# Designing a minibinder for alkylmercury lyase

The target is alkylmercury lyase from Streptomycetaceae.

Target sequence: MRITVLTVPECPNAPLALERITAALAGRTPKVELVEVHDQEQAAEHGMTGSPTILLDGVDLFPPAGAAASVSCRLYRDADGTVAGAPSVAALREAFTGAGRAETRAPANCSPP

Starting binder: NEDEKGLTPKQLREVRKQKRIFRREYKEYEKMLKENKSEKEARRGLAFEKKRQKRSLKYMYRKLKANQ

The predicted pose of the binder on its target:
């Protein structure tokens, strides 16, 4: 299990993402790596859809609908409407569990209340 | 523009396309920040994004010139 955080240089939201990832792992110690992306070509090669992007074994845990590769700053909206530079700990925890179970069809993507 | 000296017409078209994309993304990011963050937080986020766009363009210029 490998977690990759794709970020642009000096991204202020990368530390937030790493902090929340650590909390969501709840003592598990998979490989976590930070990869800096410098241009659109590298974003396409790494699958970055804004900074930060979070991959589990190369798969985007929070794929934006129809998004192209991007080096721009990215914001995440939680279920309660809160906007932040990284997914919530709860969202990350759910995604780590769902991915480990071969993606049991995370239902929140299609029909939030 | 000193950075654009020596670029071919094709390379200049790529740079201009990237600048248009960055301008559009900046406006959308600005809208999201102003609708969802305090004025102080939005100002900080926009300042970083402008700096990031400038850095990204400088990297693009250097890469294009190194291949000449």
């Amino acid at each position: 299990m490998r977690i990759t955080v794709l970020t642009v240089p000096e991204c202020p939201n990368a530390p937030l993402a790493l902090e929340r990832i650590t909390a969501a792992l709840a003592g598990r110690t998979p490989k976590v790596e930070l990869v800096e992306v410098h241009d659109q070509e590298q974003a396409a090669e790494h699958g970055m859809t804004g900074s930060p992007t979070i991959l589990l074994d190369g798969v985007d845990l929070f794929p934006p609908a129809g998004a192209a590769a991007s080096v721009s700053c990215r914001l995440y909206r939680d279920a309660d409407g809160t906007v932040a530079g990284a997914p919530s700990v709860a969202a990350l925890r759910e995604a780590f569990t769902g991915a480990g179970r071969a993606e049991t069809r995370a239902p929140a993507n299609c029909s939030p209340p | 523009n000193e950075d654009e000296k020596g670029l071919t017409p094709k390379q200049l078209r790529e740079v201009r396309k990237q600048k248009r994309i960055f301008r559009r993304e900046y406006k959308e990011y600005e809208k999201m920040l102003k609708e969802n963050k305090s004025e102080k937080e939005a100002r900080r986020g926009l300042a970083f994004e402008k700096k990031r766009q400038k850095r990204s363009l400088k990297y693009m210029y250097r890469k294009l010139k190194a291949n000449q």

All structures and binding outcomes here are computed rather than measured.

## Mutant 1

Problem: Binder Asn36 hydrogen-bonds to target Arg77 and touches Val83, while binder Arg55 contacts target Pro9 and forms a salt bridge with Glu10. Would ordering p.Asn36Gly + p.Arg55Thr give us a better binder?

Solution: No, a worse one is predicted, with no reliable pose. Both replacements probably fall short of the old partners, and glycine tends to loosen helices.

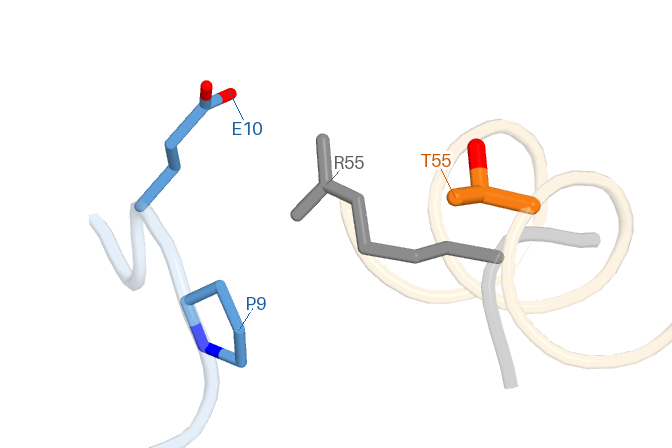
p.Arg55Thr overlaid on the earlier pose, with the old side chain gray, the new one orange, and target Pro9 and Glu10 blue. Each close-up shows one of several predicted models, with close polar atoms joined by dashes; only those that persist from model to model count as bonds in the text.

## Mutant 2

Problem: Binder Glu25 hydrogen-bonds to target Ser70 and Ser72. Does p.Glu25Asp + p.Asn36Gly improve binding?

Solution: No, predicted binding worsens, and the placement is uncertain. Aspartate may be too short for the serines, though Gly36 could equally be responsible.

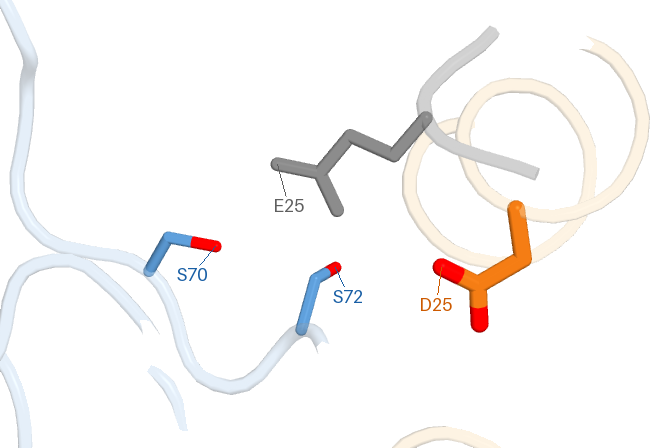
p.Glu25Asp overlaid on the earlier pose, beside target Ser70 and Ser72.

## Mutant 3

Problem: Binder Phe48 nestles against target Val8, Glu10, Cys11, Pro12 and Cys73. Should we expect p.Asn36Ile + p.Phe48Trp to leave binding intact, or change it?

Solution: Change it, for the worse, and the model settles on no clear pose. Tryptophan may overfill this site, while isoleucine cannot hydrogen-bond to target Arg77.

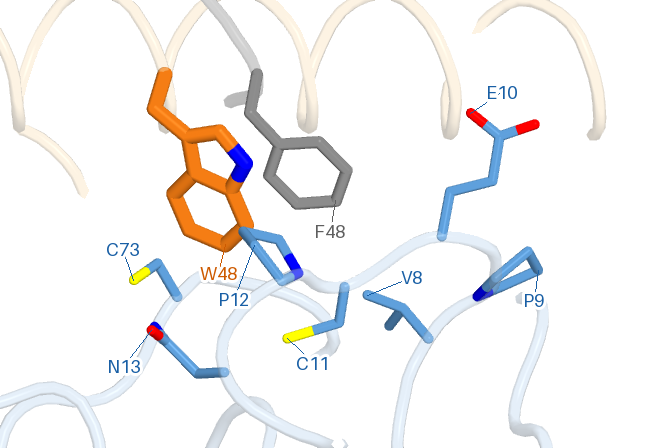
p.Phe48Trp with target Val8 through Asn13 and Cys73.

## Mutant 4

Problem: Binder Phe22 rests on target Val71, near the serines held by binder Glu25. Judge p.Phe22Tyr + p.Glu25Gln: does binding drop?

Solution: No, predicted binding climbs, making this the running best. Gln25 keeps the hydrogen bond to target Ser72, and Tyr22 has no lasting contact. Elsewhere, binder Glu39 gains a salt bridge to target Arg20, and binder Leu33 shifts from target Leu75 to Val83. These contacts do not clearly explain the gain.

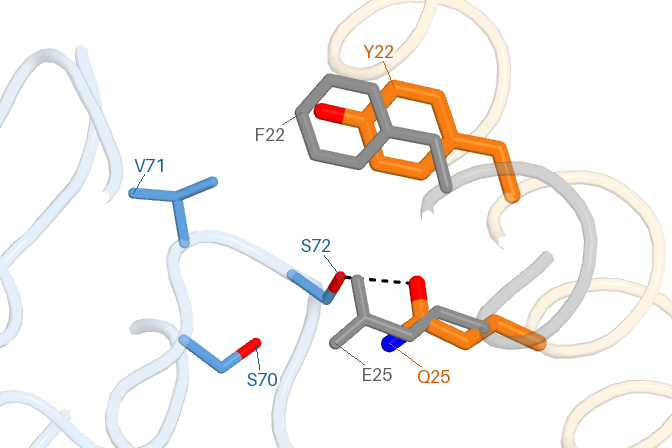
p.Phe22Tyr + p.Glu25Gln beside target Ser70, Val71 and Ser72.

## Mutant 5

Problem: Besides pairing with target Arg20, binder Glu39 touches Ala84 and shares a backbone hydrogen bond with Val83, which binder Asn36 also contacts. What would you expect p.Asn36Trp + p.Glu39Val to do?

Solution: Probably weaken binding greatly, with no dependable pose. Valine cannot form the salt bridge, and tryptophan may crowd the target's strand.

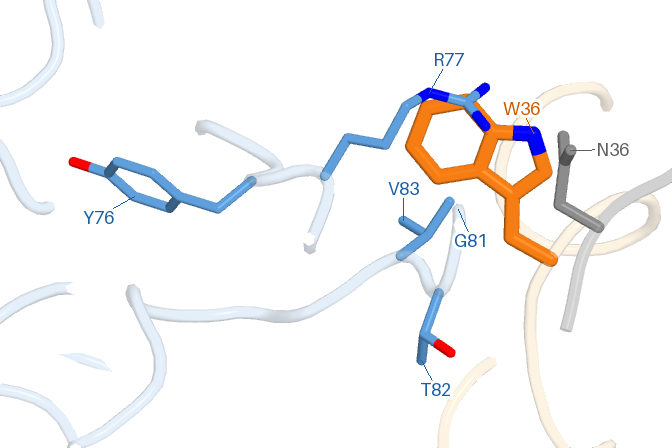
p.Asn36Trp overlaid on the earlier pose, near target Arg77 and Val83.

## Mutant 6

Problem: Binder Gln25 bonds to target Ser72, and binder Leu46 grazes target Cys73. Would ordering p.Gln25Asn + p.Leu46Met give us a better binder?

Solution: No, a worse one is predicted, its position unresolved. As with aspartate, a shorter side chain at 25 may miss the serine, though Met46 is not ruled out.

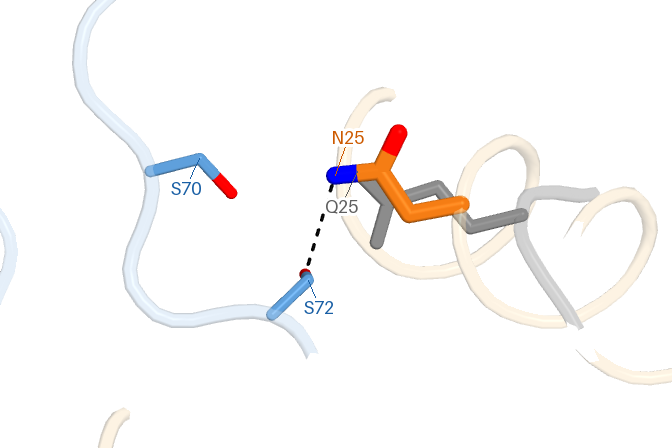
p.Gln25Asn beside target Ser70 and Ser72.

## Mutant 7

Problem: Binder Glu39 pairs with target Arg20, and binder Tyr59 hydrogen-bonds to target Asp39. Does p.Glu39Trp + p.Tyr59Lys improve binding?

Solution: No, predicted binding is far worse, and no convincing complex emerges. Lysine might pair with the aspartate, but that apparently cannot offset losing the tyrosine ring, the glutamate, or both.

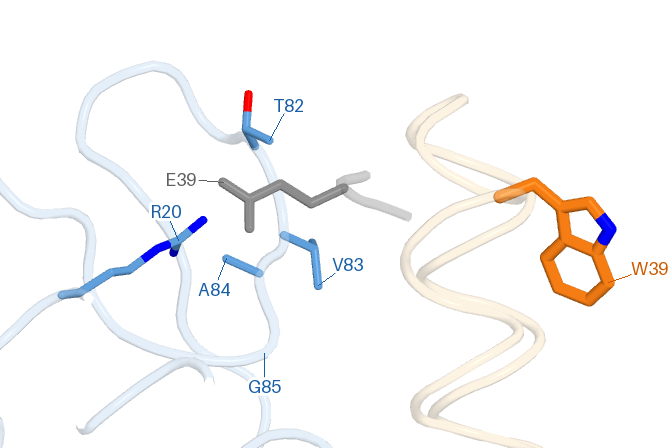
p.Glu39Trp overlaid on the earlier pose, near target Arg20, Val83 and Ala84.

## Mutant 8

Problem: Binder Asn36 and Glu39 bond to target Arg77 and Arg20, respectively. Should we expect p.Asn36Gln + p.Glu39Phe to leave binding intact, or change it?

Solution: Change it, much for the worse, leaving the modelled pose in doubt. Every hydrophobic replacement of Glu39 has accompanied a large loss, suggesting that its charge suits this arginine-flanked patch.

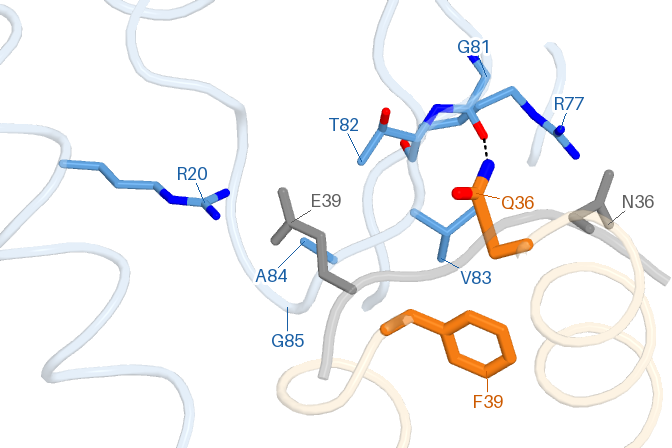
p.Asn36Gln + p.Glu39Phe near target Arg20, Arg77 and Val83.

## Mutant 9

Problem: Binder Lys37, in the loop, shares a backbone hydrogen bond with target Val83, and binder Ala42 lies against target Ala84. Judge p.Lys37Arg + p.Ala42His: does binding drop?

Solution: Yes, predicted binding drops sharply, without a trustworthy pose. Arginine preserves the charge, so the likelier trouble is histidine's bulk in a space that fits a methyl group.

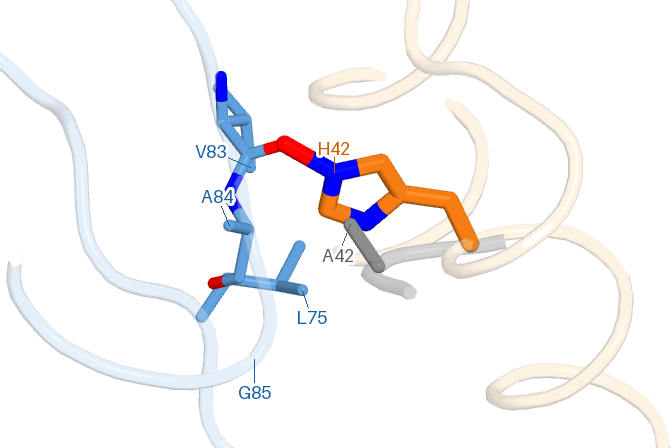
p.Ala42His near target Leu75, Val83 and Ala84.

## Mutant 10

Problem: Binder Tyr29 covers target Cys73 and Leu75 and bonds to the Cys73 backbone, while binder Asn36 meets target Arg77 and Val83. What would you expect from p.Tyr29Asp + p.Asn36Ile?

Solution: Probably much weaker binding, with no secure placement. Aspartate puts a charge where a ring covered nonpolar surface, a plausible cost on top of any from Ile36.

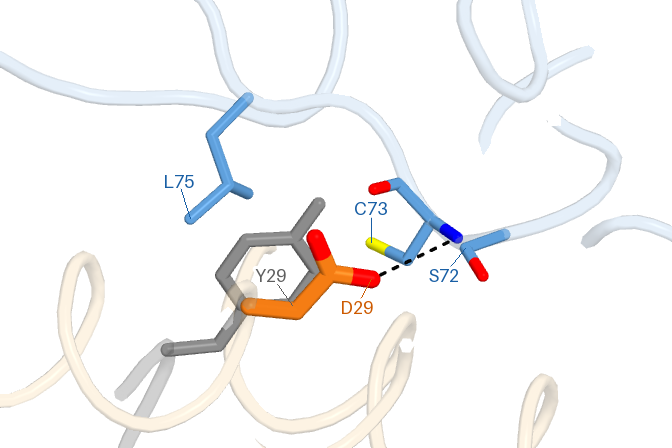
p.Tyr29Asp beside target Ser72, Cys73 and Leu75.

## Mutant 11

Problem: Binder Tyr22 has no lasting contact, while binder Arg52 touches and hydrogen-bonds to target Val71 and Ser72. Would ordering p.Tyr22Phe + p.Arg52Asn give us a better binder?

Solution: Yes, a far better one is predicted, and it becomes the running best. Phe22 again meets target Val71, while Asn52 keeps the bond to that residue's backbone and touches Val8. Binder Gln25 gains target Ser70 and binder Leu33 returns to target Leu75, although the salt bridge to Arg20 disappears. The compact amide may allow closer seating, but neither substitution is tested alone.

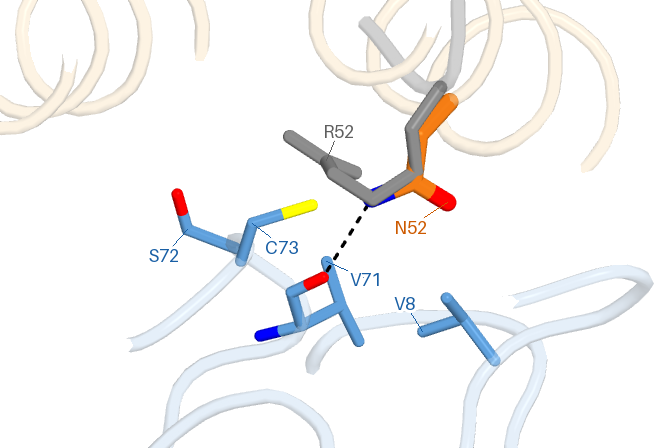
p.Arg52Asn among target Val8, Val71, Ser72 and Cys73.

## Mutant 12

Problem: Binder Lys37 and Asn52 hydrogen-bond to the target backbone at Val83 and Val71, respectively. Does p.Lys37Leu + p.Asn52Phe improve binding?

Solution: No, predicted binding is far worse. Leu37 touches target Val83, and Phe52 touches Val8, Pro9 and Val71, but both hydrogen bonds vanish. Binder Glu49 and Arg55 also lose packing contacts. Added nonpolar surface seems a poor trade for those bonds.

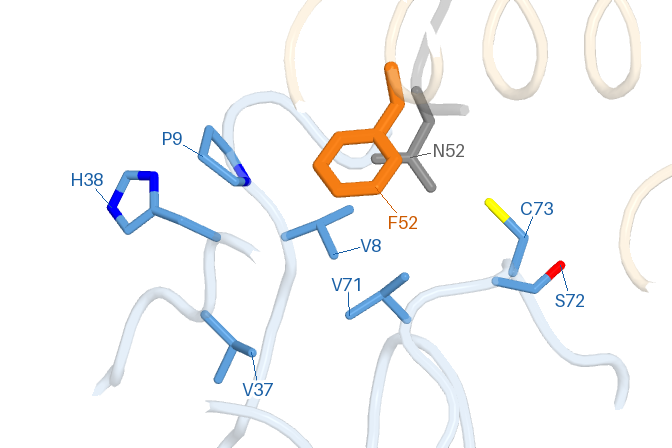
p.Asn52Phe among target Val8, Pro9 and Val71.

## Mutant 13

Problem: Binder Phe22 rests on target Val71, and binder Ser56 brushes target His38, Asp39 and Val71. Should we expect p.Phe22Tyr + p.Ser56Asp to leave binding intact, or change it?

Solution: Change it, with a large predicted loss. Tyr22 only skims the target, while Asp56 bonds to the target Gln40 backbone and touches Val71. Since Tyr22 once accompanied a gain, suspicion falls more on the new negative charge near target Asp39.

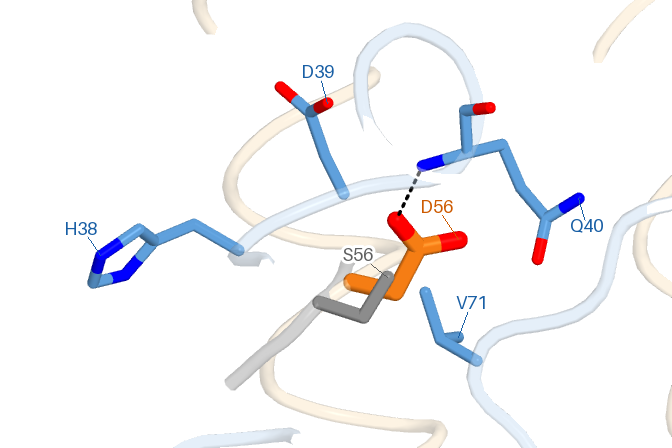
p.Ser56Asp near target His38, Asp39, Gln40 and Val71.

## Mutant 14

Problem: Binder Arg55 now only leans on target Pro9, and binder Tyr61 makes no persistent contact. Judge p.Arg55His + p.Tyr61Lys: does binding drop?

Solution: No, predicted binding climbs, and both substitutions enter the running best. His55 stays on Pro9 and adds a hydrogen bond to target His38, which may help. Lys61 does not engage the target, so any contribution is presumably indirect.

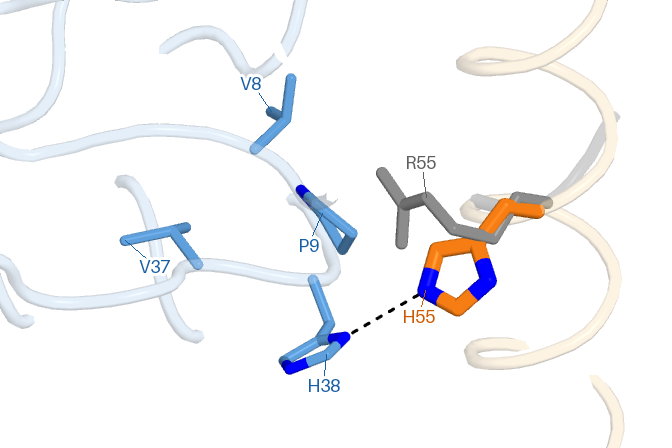
p.Arg55His beside target Pro9 and His38.

## Mutant 15

Problem: Binder Lys37 bonds to the target Val83 backbone, and binder Lys63 forms salt bridges with target Asp39 and Glu41. What would you expect from p.Lys37Ser + p.Lys63Gln?

Solution: Probably weaker binding. Ser37 loses hold of the target, and Gln63 merely grazes Asp39. The shorter reach at 37 and the missing charge at 63 could both matter.

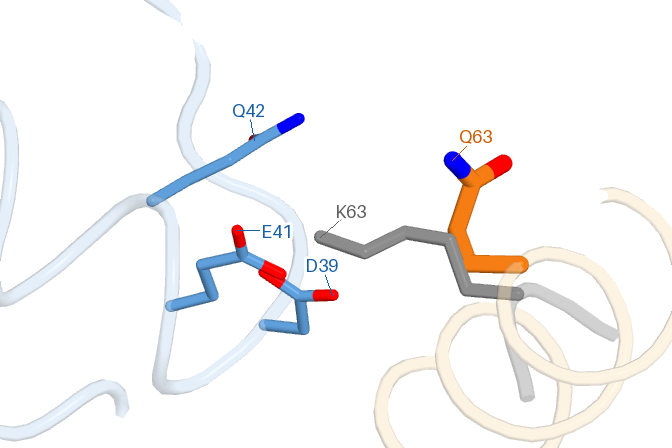
p.Lys63Gln near target Asp39, Glu41 and Gln42.

## Mutant 16

Problem: Binder Phe48 spans the target's Val8 to Pro12 loop and Cys73, while binder Lys63 pairs with the acidic patch. Would ordering p.Phe48Ile + p.Lys63Glu give us a better binder?

Solution: No, a far worse one is predicted. Ile48 retains only target Pro12, Glu63 disengages, and binder Asn52 and His55 lose their hydrogen bonds. Isoleucine probably underfills the site, while glutamate is likely repelled by the acids.

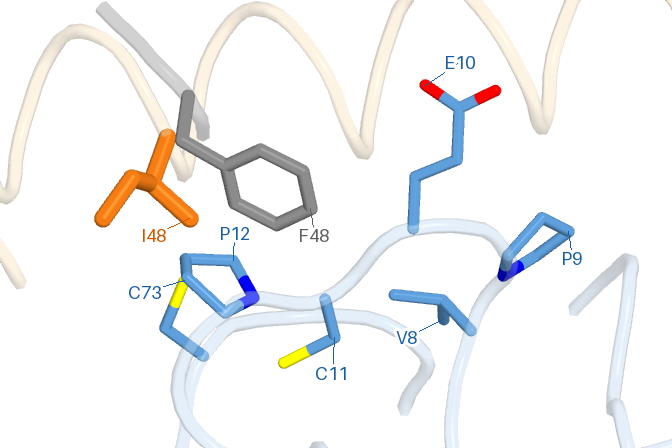
p.Phe48Ile with target Val8 through Pro12 and Cys73.

## Mutant 17

Problem: Binder Met32 brushes target Leu75 and Arg77, and binder His55 contacts target Pro9 and His38. Does p.Met32Glu + p.His55Arg improve binding?

Solution: No, the prediction is roughly neutral, so the running best stands. Glu32 stays marginal, and Arg55 touches Pro9 and bonds to its backbone instead of to His38. One hydrogen bond may replace the other, which cautions against crediting histidine alone for the earlier gain.

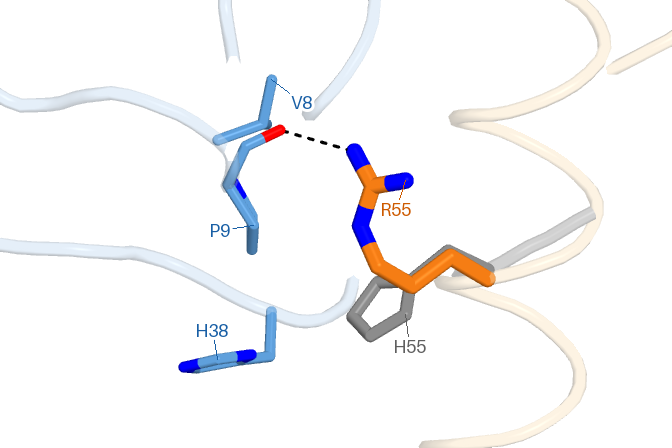
p.His55Arg beside target Val8, Pro9 and His38.

## What this target wants

The best design is mutant 14, carrying p.Glu25Gln + p.Arg52Asn + p.Arg55His + p.Tyr61Lys. It is predicted to bind far better than the start, with a confidently modelled interface.

Final binder: NEDEKGLTPKQLREVRKQKRIFRRQYKEYEKMLKENKSEKEARRGLAFEKKNQKHSLKYMKRKLKANQ

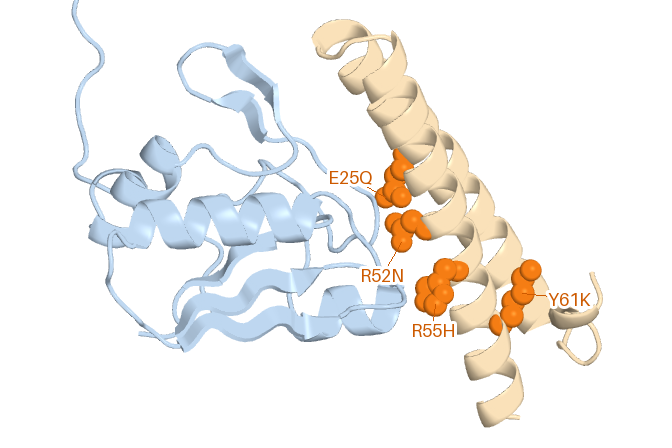
The final complex, with the target pale blue, the binder pale orange and the changed side chains as orange spheres.

Because substitutions came in pairs, lessons about single positions are inferences. The predictions favor aromatic rings on the nonpolar patches: binder Phe48 on the target's Val8 to Pro12 loop and Cys73, Tyr29 on Cys73 and Leu75, and Phe22 on Val71.

They also favor polar groups of suitable reach: binder Gln25 for the target serines, Asn52 and Lys37 for the backbone at Val71 and Val83, and histidine or arginine at 55 beside Pro9. The designs that fare best keep binder Asn36 against target Val83, Tyr59 against His38 and Asp39, and Lys63 facing Asp39 and Glu41.

The predictions disfavor shortening binder position 25, resizing Phe48, adding bulk at 42, placing acids at 29, 56 or 63, and putting hydrophobic side chains at 36, 37, 39 or 52.